# Notes on Designing a Nanobody Against a (2Fe-2S)-Binding Protein

The target is a (2Fe-2S)-binding protein from Pseudomonadota.

Target sequence: MAYIPLCKLRNLMEGEAAPFNVDGREIMVLWPEGGELKAYDGLCPHQKIPFSRGVFNGRYLTCTAHDWVFDGRNGECRQGQDCTLTTYPLRVVEGMVEIELA

Starting nanobody sequence: EVQLVESGGGLVQAGDSLRLSCTASGRTSSIYAMAWFRQAPGKEREFVSVIRWSRGSTDYADSVRGRFSISADSAKNTVYLQMNSLKPEDTAVYYCAVLTERRVFFAGNEGIYDHWGQGTQVTVSS

Computed backbone of the complex, before any changes:
């Protein structure tokens, strides 16, 4: 399907997580320290709490509701239930970060 | 709780410079980033500039890049916005905003900032 633009790459920084709302969808784009840009569903599986209210420490993304912890490099839950965050394809084309939503 | 006080606004002529200050008080030990936004009459509030506290990295809206410069004095918990080559289009209320530690951050997303100042008026006459 089609890729759509999110932001310029220069707007992002390694070690940070950036929340977006794209056509009503919550999206979390994060850049783990020493890793690659990743895009995940922006809502924590537990009670659909927005990750925009959570904490990212450069590797782990923590939902504030019940402190579920996800590895930012692969989306796997490290503290909470056995689950994995939904991912979306990202690409960088001429300095633009683009995402493919189904 | 963090409180923010902006100062330095005023009436100037096109081409002039002005420096805004924003001082944070209260529980300031957890500041991650401080930013300036502005709102012209009848328009939505828009991002102007940001500085990341410990890293020192800065970013700017395209409309002010090259004319405005943001800096910080961490000893005074103060951020400055140096505005050069001012244009009538820069007329707005300028707001200071702060994000405390979470690293969940996109500079132009005003919804992520935890605390906001009351604003200071900048008016640029032609």
């Amino acid at each position: 399907m089609a890729y759509i633009p999110l932001c310029k790459l220069r707007n992002l920084m390694e070690g940070e997580a950036a929340p977006f709302n794209v056509d009503g969808r919550e999206i979390m784009v994060l850049w783990p320290e020493g890793g690659e840009l990743k895009a995940y569903d922006g809502l924590c599986p537990h009670q659909k709490i927005p990750f925009s209210r959570g904490v990212f420490n450069g590797r782990y993304l923590t939902c504030t509701a019940h402190d579920w912890v996800f590895d930012g490099r692969n989306g796997e839950c490290r503290q909470g239930q056995d689950c994995t965050l939904t991912t979306y394809p990202l690409r960088v084309v001429e300095g633009m970060v683009e995402i493919e939503l189904a | 709780e963090v409180q923010l006080v902006e100062s330095g606004g005023g009436l100037v002529q096109a081409g002039d410079s002005l420096r805004l200050s924003c001082t944070a008080s209260g529980r300031t030990s957890s500041i991650y980033a401080m930013a300036w936004f502005r709102q012209a009459p009848g328009k939505e509030r828009e991002f102007v500039s940001v500085i990341r506290w410990s890293r020192g990295s800065t970013d700017y809206a395209d409309s002010v890049r090259g004319r405005f410069s943001i800096s910080a004095d961490s000893a005074k918990n103060t951020v400055y916005l140096q505005m050069n080559s001012l244009k009538p289009e820069d007329t707005a209320v300028y707001y200071c905003a702060v994000l405390t530690e979470r690293r969940v951050f996109f500079a132009g997303n005003e919804g992520i900032y935890d605390h906001w100042g009351q604003g200071t008026q900048v008016t640029v006459s032609s």

All structures and binding effects described here are model predictions, not measurements, and experiments might show something different.

## Glu16 and the loops around it

The first variant combined three substitutions, numbered sequentially along the nanobody chain: phenylalanine in place of Tyr32 in CDR1, threonine in place of Ser57 in CDR2, and glutamine in place of Val104 in CDR3. Together they were predicted to destabilize the complex severely, and the starting design remained the current lead. In that lead, Tyr32 hydrogen-bonded to the target's Glu16 and packed against it, Ser57 touched Met13, and Val104 lay against Pro19, Ser52 and Val55. The variant gave no reliable model of any new contacts. Phenylalanine lacks tyrosine's hydroxyl, which may have cost the bond to Glu16, but the three effects cannot be separated.

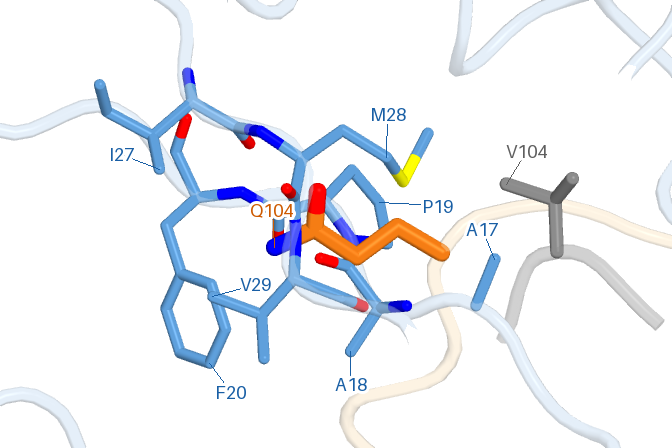
Glutamine in place of Val104, laid onto the earlier design's pose near target residues Ala18, Pro19 and Met28, with the old side chain gray, the new one orange and the target blue. The close-ups each come from a single predicted structure, whose polar contacts are dashed; the description keeps to bonds found in a majority of the models.

Next came a single substitution in CDR2, tyrosine in place of Arg52. Predicted affinity was far lower, so the lead did not change. Arg52 had packed on the target's Met13 and Glu16 and formed a salt bridge with Glu16. Tyrosine carries no positive charge to replace that salt bridge, a plausible part of the loss. Where the new ring would have settled could not be modelled with confidence.

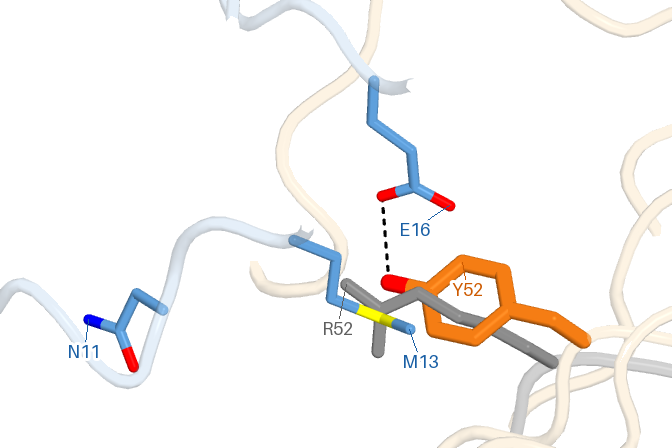
Tyrosine in place of Arg52, near target residues Asn11, Met13 and Glu16.

The third variant placed asparagine in place of Arg52 and glutamic acid in place of Asp59, both in CDR2, along with isoleucine in place of Phe105 in CDR3. The modelled interface deteriorated drastically, and none of the three was kept. Arg52 had held its salt bridge with Glu16, while Asp59 had only grazed Arg10 and Asn11. Phe105 had packed on Glu16 and paired backbone to backbone with Ala17. Neutral asparagine could not have kept the charge pairing, which may have contributed, but nothing here shows which substitution mattered most.

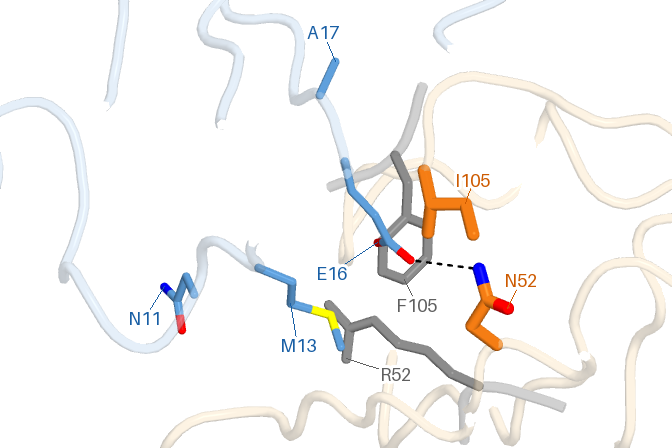
Isoleucine in place of Phe105 and asparagine in place of Arg52, near target residues Asn11, Met13, Glu16 and Ala17.

Another triple variant tried lysine in place of Tyr32 in CDR1, valine in place of Arg55 in CDR2, and serine in place of Arg102 in CDR3. It was expected to hurt binding badly, leaving the lead as it was. Besides Tyr32's contacts with Glu16, the lead had used the side chain of Arg55 to hydrogen-bond to the backbone of Glu14 and pack on Met13. The side chain of Arg102 had reached the backbone of Ser52 and Gly54. Valine has no polar group with which to replace Arg55's hydrogen bond, one likely cost among several.

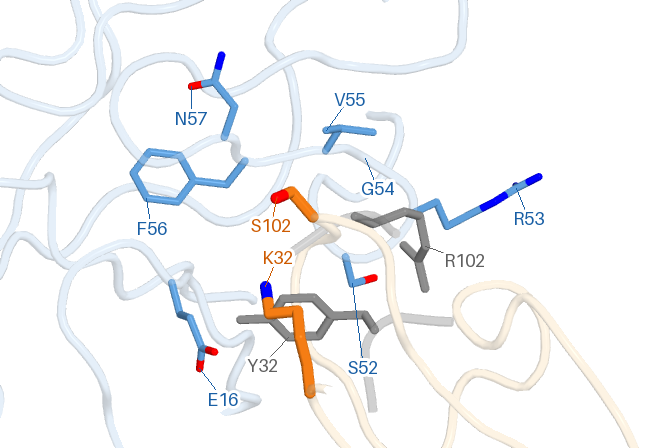
Serine in place of Arg102 and lysine in place of Tyr32, near target residues Glu16, Ser52, Gly54, Val55 and Phe56.

## The Asn11 side and the middle of CDR3

Here the substitutions were glutamic acid in place of Asp59 in CDR2, with leucine in place of Phe106 and valine in place of Ile112 in CDR3. This combination was predicted to strengthen binding, and all three became part of the current lead. Glu59 gained a hydrogen bond to the target's Asn11, where Asp59 had made only slight contact. Leu106 kept its packing on Ala18 and Phe20 but gave up Phe106's contacts with Cys7, Asn11 and Leu12. Ile112 had brushed Pro19, whereas Val112 made no lasting contact. Glutamic acid's longer side chain may have helped it reach Asn11, though the gain belongs to the set.

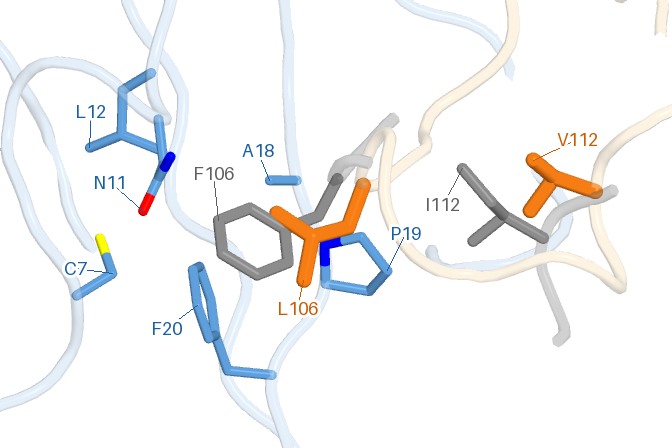
Leucine in place of Phe106 and valine in place of Ile112, near target residues Cys7, Asn11, Ala18, Pro19 and Phe20.

From this new lead, one variant took phenylalanine in place of Arg52 in CDR2, plus tyrosine in place of Val104 and arginine in place of Phe105 in CDR3. Predicted affinity fell sharply, and the lead was unchanged. By this point Val104 packed across Ala17, Ala18, Pro19, Met28, Ser52, Gly54 and Val55, with a backbone-to-backbone hydrogen bond to Gly54. Phe105 still rested on Glu16 and paired with the backbone of Ala17. Replacing nonpolar Phe105 with a large charged residue may have been costly, but the two companion changes prevent a firm assignment.

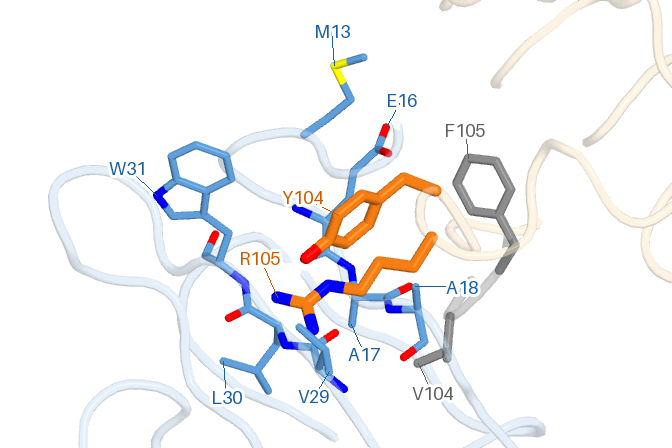
Tyrosine in place of Val104 and arginine in place of Phe105, laid onto the earlier design's pose near target residues Met13, Glu16, Ala17 and Ala18.

A further variant restored aspartic acid in place of Glu59 in CDR2 and isoleucine in place of Val112 in CDR3, and added arginine in place of Glu101, also in CDR3. The complex was predicted to be greatly destabilized, and the lead kept Glu59, Glu101 and Val112. Only Glu59 had a steady contact to lose, its hydrogen bond to Asn11. Aspartic acid has the same charge but a shorter side chain, which may have weakened that link. The contacts do not explain so large a loss, and any of the three changes could have contributed.

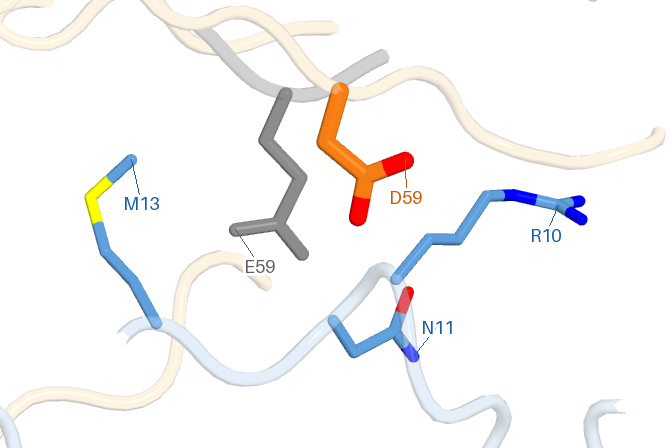
Aspartic acid in place of Glu59, near target residues Arg10, Asn11 and Met13.

Lysine in place of Tyr32 in CDR1 was then tested alone. It was predicted to weaken binding severely, so Tyr32 stayed. This variant isolated the position: the tyrosine's hydrogen bond to Glu16 and its packing there were the contacts at stake. Lysine's positive charge might seem a good match for acidic Glu16, yet it did not compensate in the prediction. A likely reason is that lysine lacks the aromatic ring that tyrosine placed against this residue.

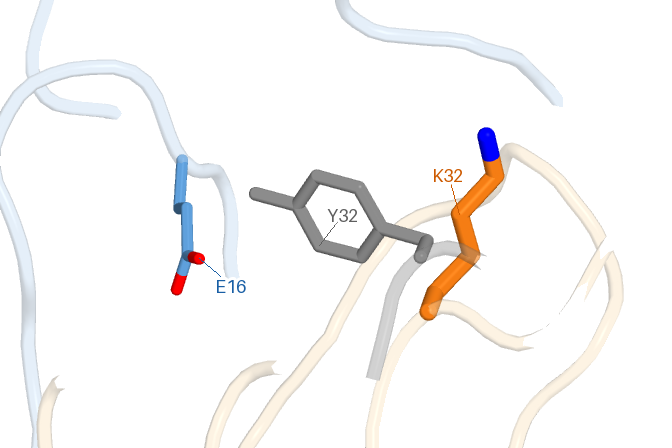
Lysine in place of Tyr32, near target residue Glu16.

## From Met13 to Glu33

Two CDR2 substitutions, glycine in place of Arg55 and isoleucine in place of Thr58, were combined with histidine in place of Arg102 in CDR3. The modelled interface was worse, though not as drastically as in the earlier failures, and the lead stood. Arg55 had hydrogen-bonded to the backbone of Glu14 and formed a salt bridge with Glu16; Gly55 did neither. Thr58's faint contact with Met13 also vanished. Arg102 had formed a salt bridge with Glu33, hydrogen-bonded to the backbone of Gly15 and packed on Asn57, while His102 settled against Val55. The binder's Arg103 took over the Glu33 and Asn57 contacts, which did not make up the difference. Glycine's lack of a charged side chain probably contributed.

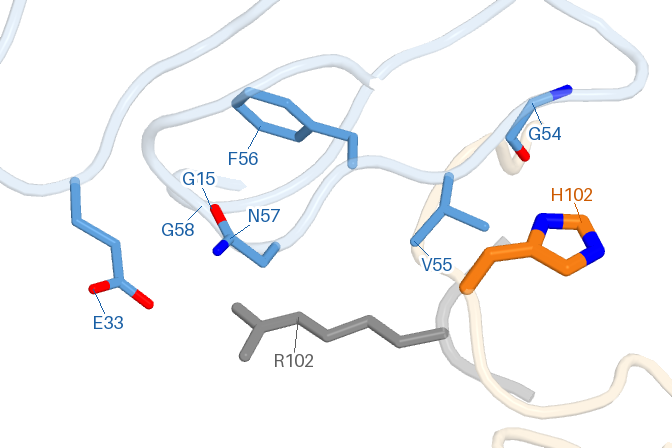
Histidine in place of Arg102, near target residues Gly15, Glu33, Val55, Phe56 and Asn57.

The next combination was leucine in place of Tyr32 in CDR1, with glycine in place of Phe105 and aspartic acid in place of Leu106 in CDR3. A very large loss of binding was predicted, and nothing was carried forward. Tyr32 and Phe105 had both packed on Glu16, and Leu106 had covered Ala18 and Phe20. A negative charge in place of Leu106 would sit poorly against those nonpolar target residues, a reasonable partial explanation for a variant that changed three contact positions at once.

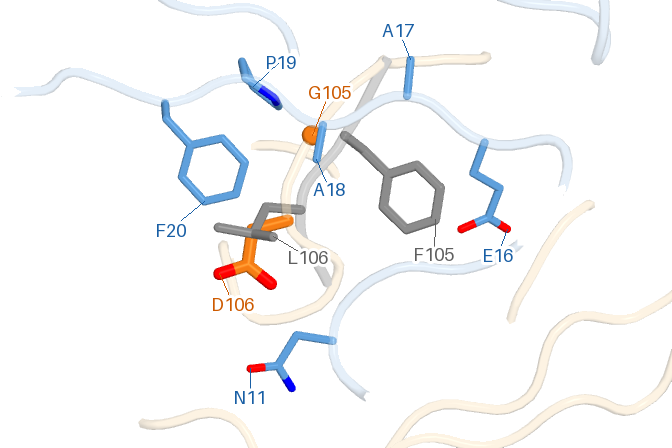
Glycine in place of Phe105 and aspartic acid in place of Leu106, laid onto the earlier design's pose near target residues Glu16, Ala17, Ala18 and Phe20.

Valine in place of Tyr32 in CDR1, asparagine in place of Glu59 in CDR2 and valine in place of Leu106 in CDR3 made up another variant. It was expected to hurt binding greatly, and the lead survived intact. The residues replaced had supplied the contacts with Glu16, the hydrogen bond to Asn11 and the packing on Ala18 and Phe20. Valine's side chain cannot hydrogen-bond to Glu16 as tyrosine did, so position 32 may account for part of the drop. The shares of the other two remain unknown.

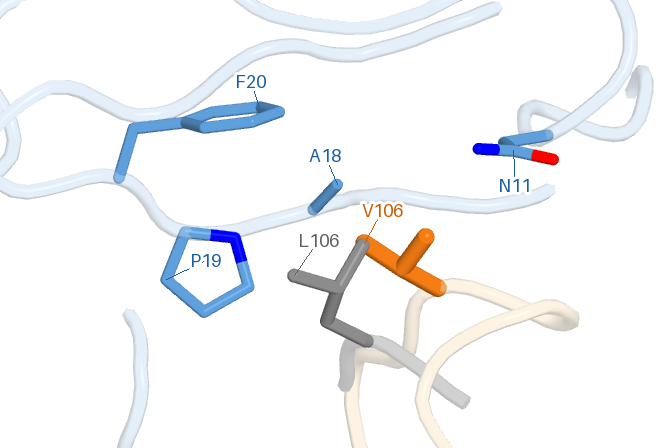
Valine in place of Leu106, near target residues Asn11, Ala18, Pro19 and Phe20.

Then came histidine in place of Tyr32 in CDR1, with tyrosine in place of Val104 and leucine in place of Phe105 in CDR3. The prediction was of a much less stable complex, and the lead was retained. These positions had joined Glu16, the backbone of Ala17 and the broad surface from Ala17 to Val55. Leucine is nonpolar like phenylalanine but has no aromatic ring, which may have mattered beside Glu16. No dependable model showed how the new residues would sit, and their effects could not be told apart.

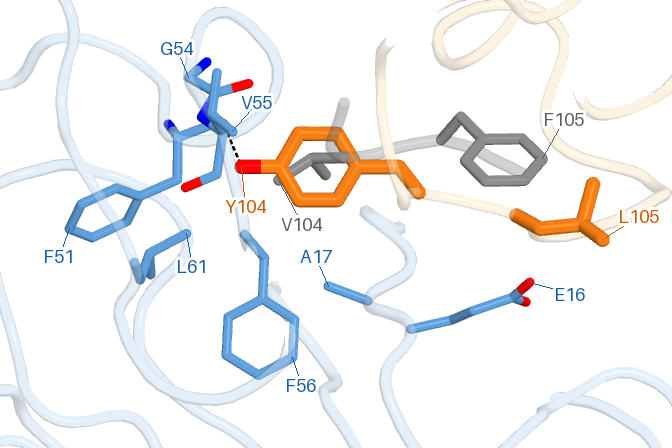
Tyrosine in place of Val104 and leucine in place of Phe105, near target residues Glu16, Ala17, Val55, Phe56 and Leu61.

## Arg10, Val55 and the CDR3 loop

This variant put isoleucine in place of Arg52 in CDR2, and tyrosine in place of Arg102 and alanine in place of Leu106 in CDR3. The modelled interface improved, and all three substitutions joined the lead. Ile52 gave up the salt bridge with Glu16 but kept packing on Met13. Tyr102 exchanged Arg102's contacts with Gly15, Glu33 and Asn57 for packing on Val55 and a side-chain hydrogen bond to the backbone of Phe56. Ala106 touched its neighbours only lightly. Elsewhere, Glu59 gained a salt bridge with Arg10 and Val50 reached Met13, while Asp62 lost its salt bridge with Lys8. Tyrosine's ring and hydroxyl suit this mix of packing and hydrogen bonding, but the improvement belongs to the combination.

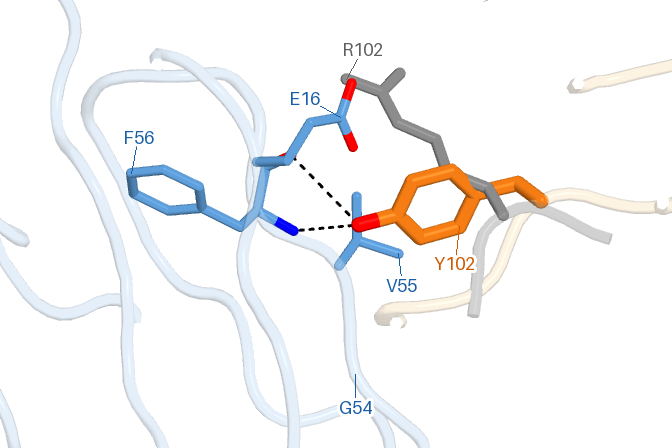
Tyrosine in place of Arg102, with the old binder laid onto the new pose near target residues Glu16, Gly54, Val55 and Phe56.

Against the updated lead, glutamine in place of Glu59 in CDR2 was joined by tryptophan in place of Tyr102 and isoleucine in place of Val104 in CDR3. Binding was predicted to be far weaker, and all three were dropped. Glu59 had been paired with Arg10, Tyr102 had contacted Val55 and Phe56, and Val104 had packed on Ala17, Pro19, Met28 and Ser52. Glutamine is neutral and cannot form Glu59's salt bridge, a probable cost. How much the CDR3 changes added is unresolved.

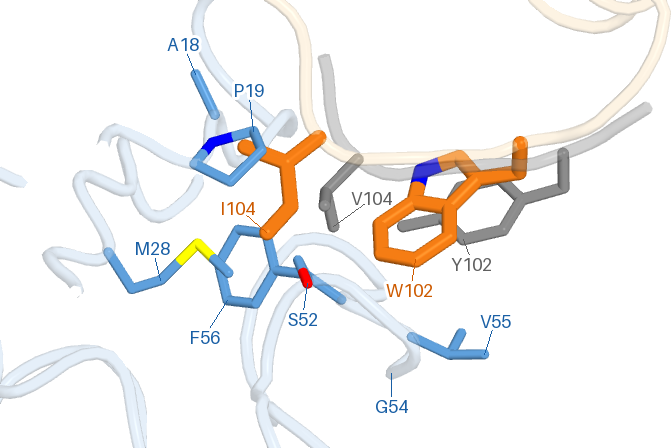
Isoleucine in place of Val104 and tryptophan in place of Tyr102, laid onto the earlier design's pose near target residues Pro19, Met28, Ser52, Val55 and Phe56.

Tyrosine in place of Phe105 in CDR3 was a single substitution. The predicted destabilization was large, and Phe105 remained. In the lead, its one listed contact was a backbone-to-backbone hydrogen bond with Ala17, which does not by itself explain such sensitivity to the side chain. Tyrosine is essentially phenylalanine with a hydroxyl added, so that extra polar group may be poorly tolerated here.

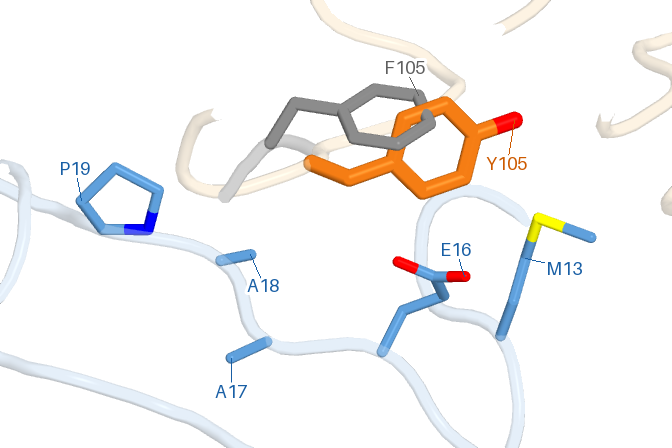
Tyrosine in place of Phe105, laid onto the earlier design's pose near target residues Met13, Glu16, Ala17 and Ala18.

A triple variant followed: isoleucine in place of Glu59 in CDR2, with valine in place of Tyr102 and leucine in place of Ala106 in CDR3. Predicted affinity dropped steeply, and the lead held. The first two changes removed the residues that had paired with Arg10 and hydrogen-bonded to the backbone of Phe56. The third restored a leucine that an earlier lead had carried. Isoleucine offers Arg10 no negative charge, which may explain part of the loss, while the effect of Leu106 in this setting stayed hidden.

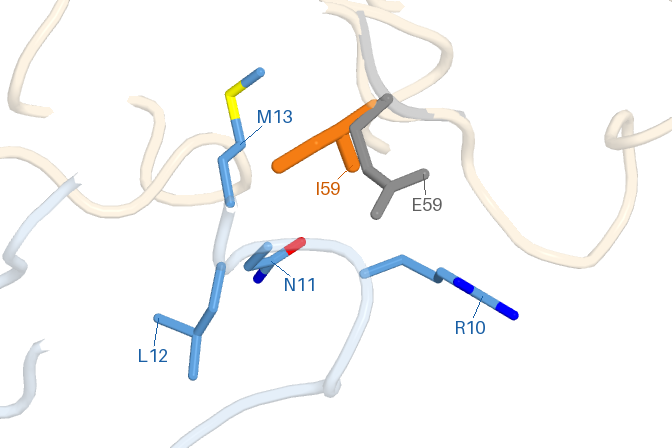
Isoleucine in place of Glu59, laid onto the earlier design's pose near target residues Arg10, Asn11, Leu12 and Met13.

Leucine in place of Tyr32 in CDR1 was also combined with glycine in place of Tyr102 and asparagine in place of Gly108 in CDR3. This set was predicted to damage the interface severely, so the lead did not move. Tyr32 had served Glu16, Tyr102 had served Val55 and Phe56, and Gly108 had scarcely met Asn11. Glycine has no side chain to replace Tyr102's packing and hydrogen bond, a likely contributor, though Leu32 was a second major change.

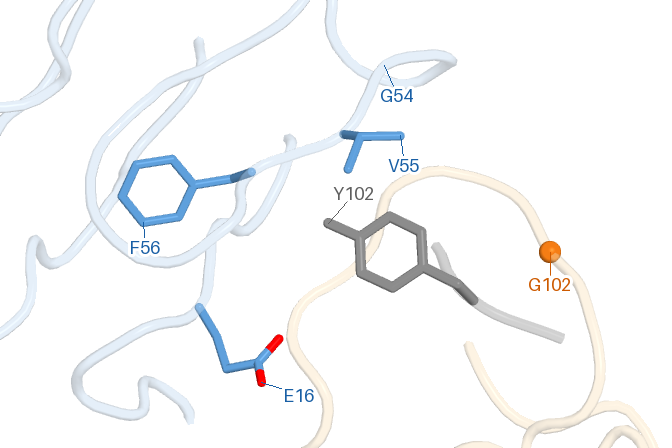
Glycine in place of Tyr102, laid onto the earlier design's pose near target residues Glu16, Gly54, Val55 and Phe56.

## Position 104 in CDR3

Phenylalanine in place of Val104 was tested alone. It was predicted to stabilize the complex and became part of the lead. Val104 had packed on the target's Ala17, Pro19, Met28 and Ser52. Phe104 kept those contacts and added Ala18, Phe51, Gly54, Val55, Phe56 and Leu61. Because nothing else was substituted, the predicted gain can be assigned to this change. The larger nonpolar ring probably suits this largely nonpolar surface better than the smaller valine.

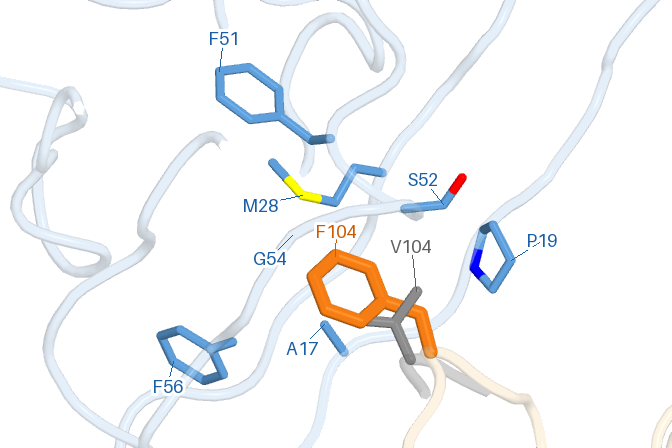
Phenylalanine in place of Val104, near target residues Ala17, Pro19, Met28, Phe51, Ser52 and Phe56.

At the same position, aspartic acid in place of Phe104 was examined next. The predicted loss was very large, and Phe104 was kept. The phenylalanine had been packing on ten target residues, from Ala17 to Leu61. Aspartic acid is smaller and negatively charged, so it likely fits poorly where the surroundings are mostly nonpolar. Its own placement could not be modelled reliably, but as a single substitution it ties the loss to this position.

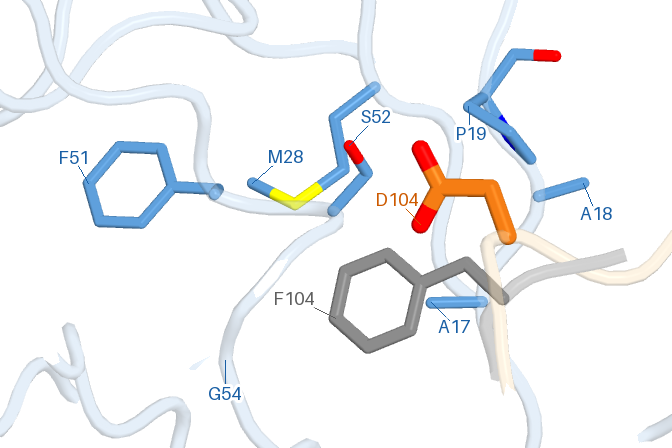
Aspartic acid in place of Phe104, laid onto the earlier design's pose near target residues Ala17, Pro19, Met28, Phe51 and Ser52.

## The assembled interface

The best design overall carried Ile52, Glu59, Tyr102, Phe104, Ala106 and Val112, and its predicted binding was far stronger than that of the starting nanobody.

Final nanobody sequence: EVQLVESGGGLVQAGDSLRLSCTASGRTSSIYAMAWFRQAPGKEREFVSVIIWSRGSTEYADSVRGRFSISADSAKNTVYLQMNSLKPEDTAVYYCAVLTEYRFFAAGNEGVYDHWGQGTQVTVSS

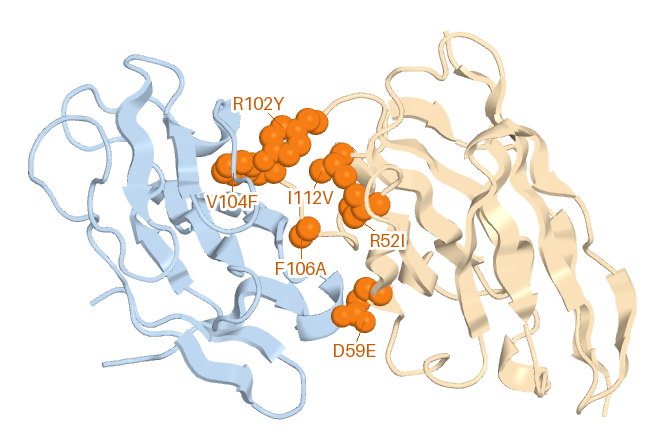
The whole final complex, with the target pale blue, the binder pale orange and the side chains that differ from the start shown as orange spheres.

## What this target wants from a binder

The predictions favor a large nonpolar aromatic residue at binder position 104, set against the surface from Ala17 to Leu61. Phenylalanine helped and aspartic acid hurt, each as a lone change. Glutamine, tyrosine and isoleucine appeared only in losing combinations, so their own effects are less certain.

Tyrosine is favored at position 32, where it both packs on and hydrogen-bonds to Glu16. Lysine alone was predicted to be very harmful, and phenylalanine, leucine, valine and histidine all appeared in losing sets. Phenylalanine is favored at 105, where even tyrosine was expected to hurt.

At 59, glutamic acid suits basic Arg10, and at 55, arginine suits acidic Glu16 and Glu33. Support for both is tentative, since their replacements were always tested in company. At 102, tyrosine joined a winning set and can serve Val55 and the backbone of Phe56; the alternatives to it were likewise never isolated.

Position 52 warns against relying on charge alone. Arginine paired with Glu16, yet isoleucine, packing on Met13, was part of an improved combination, while tyrosine alone was predicted to fail. At 106, leucine and then alanine were carried forward within winning sets, so heavy packing there seems unnecessary. Aspartic acid and valine appeared there only in losing sets.

Overall, the predictions favor keeping the aromatic residues at 32 and 105, filling the nonpolar surface from 104, and matching charges at the edges. They advise against placing a negative charge at 104.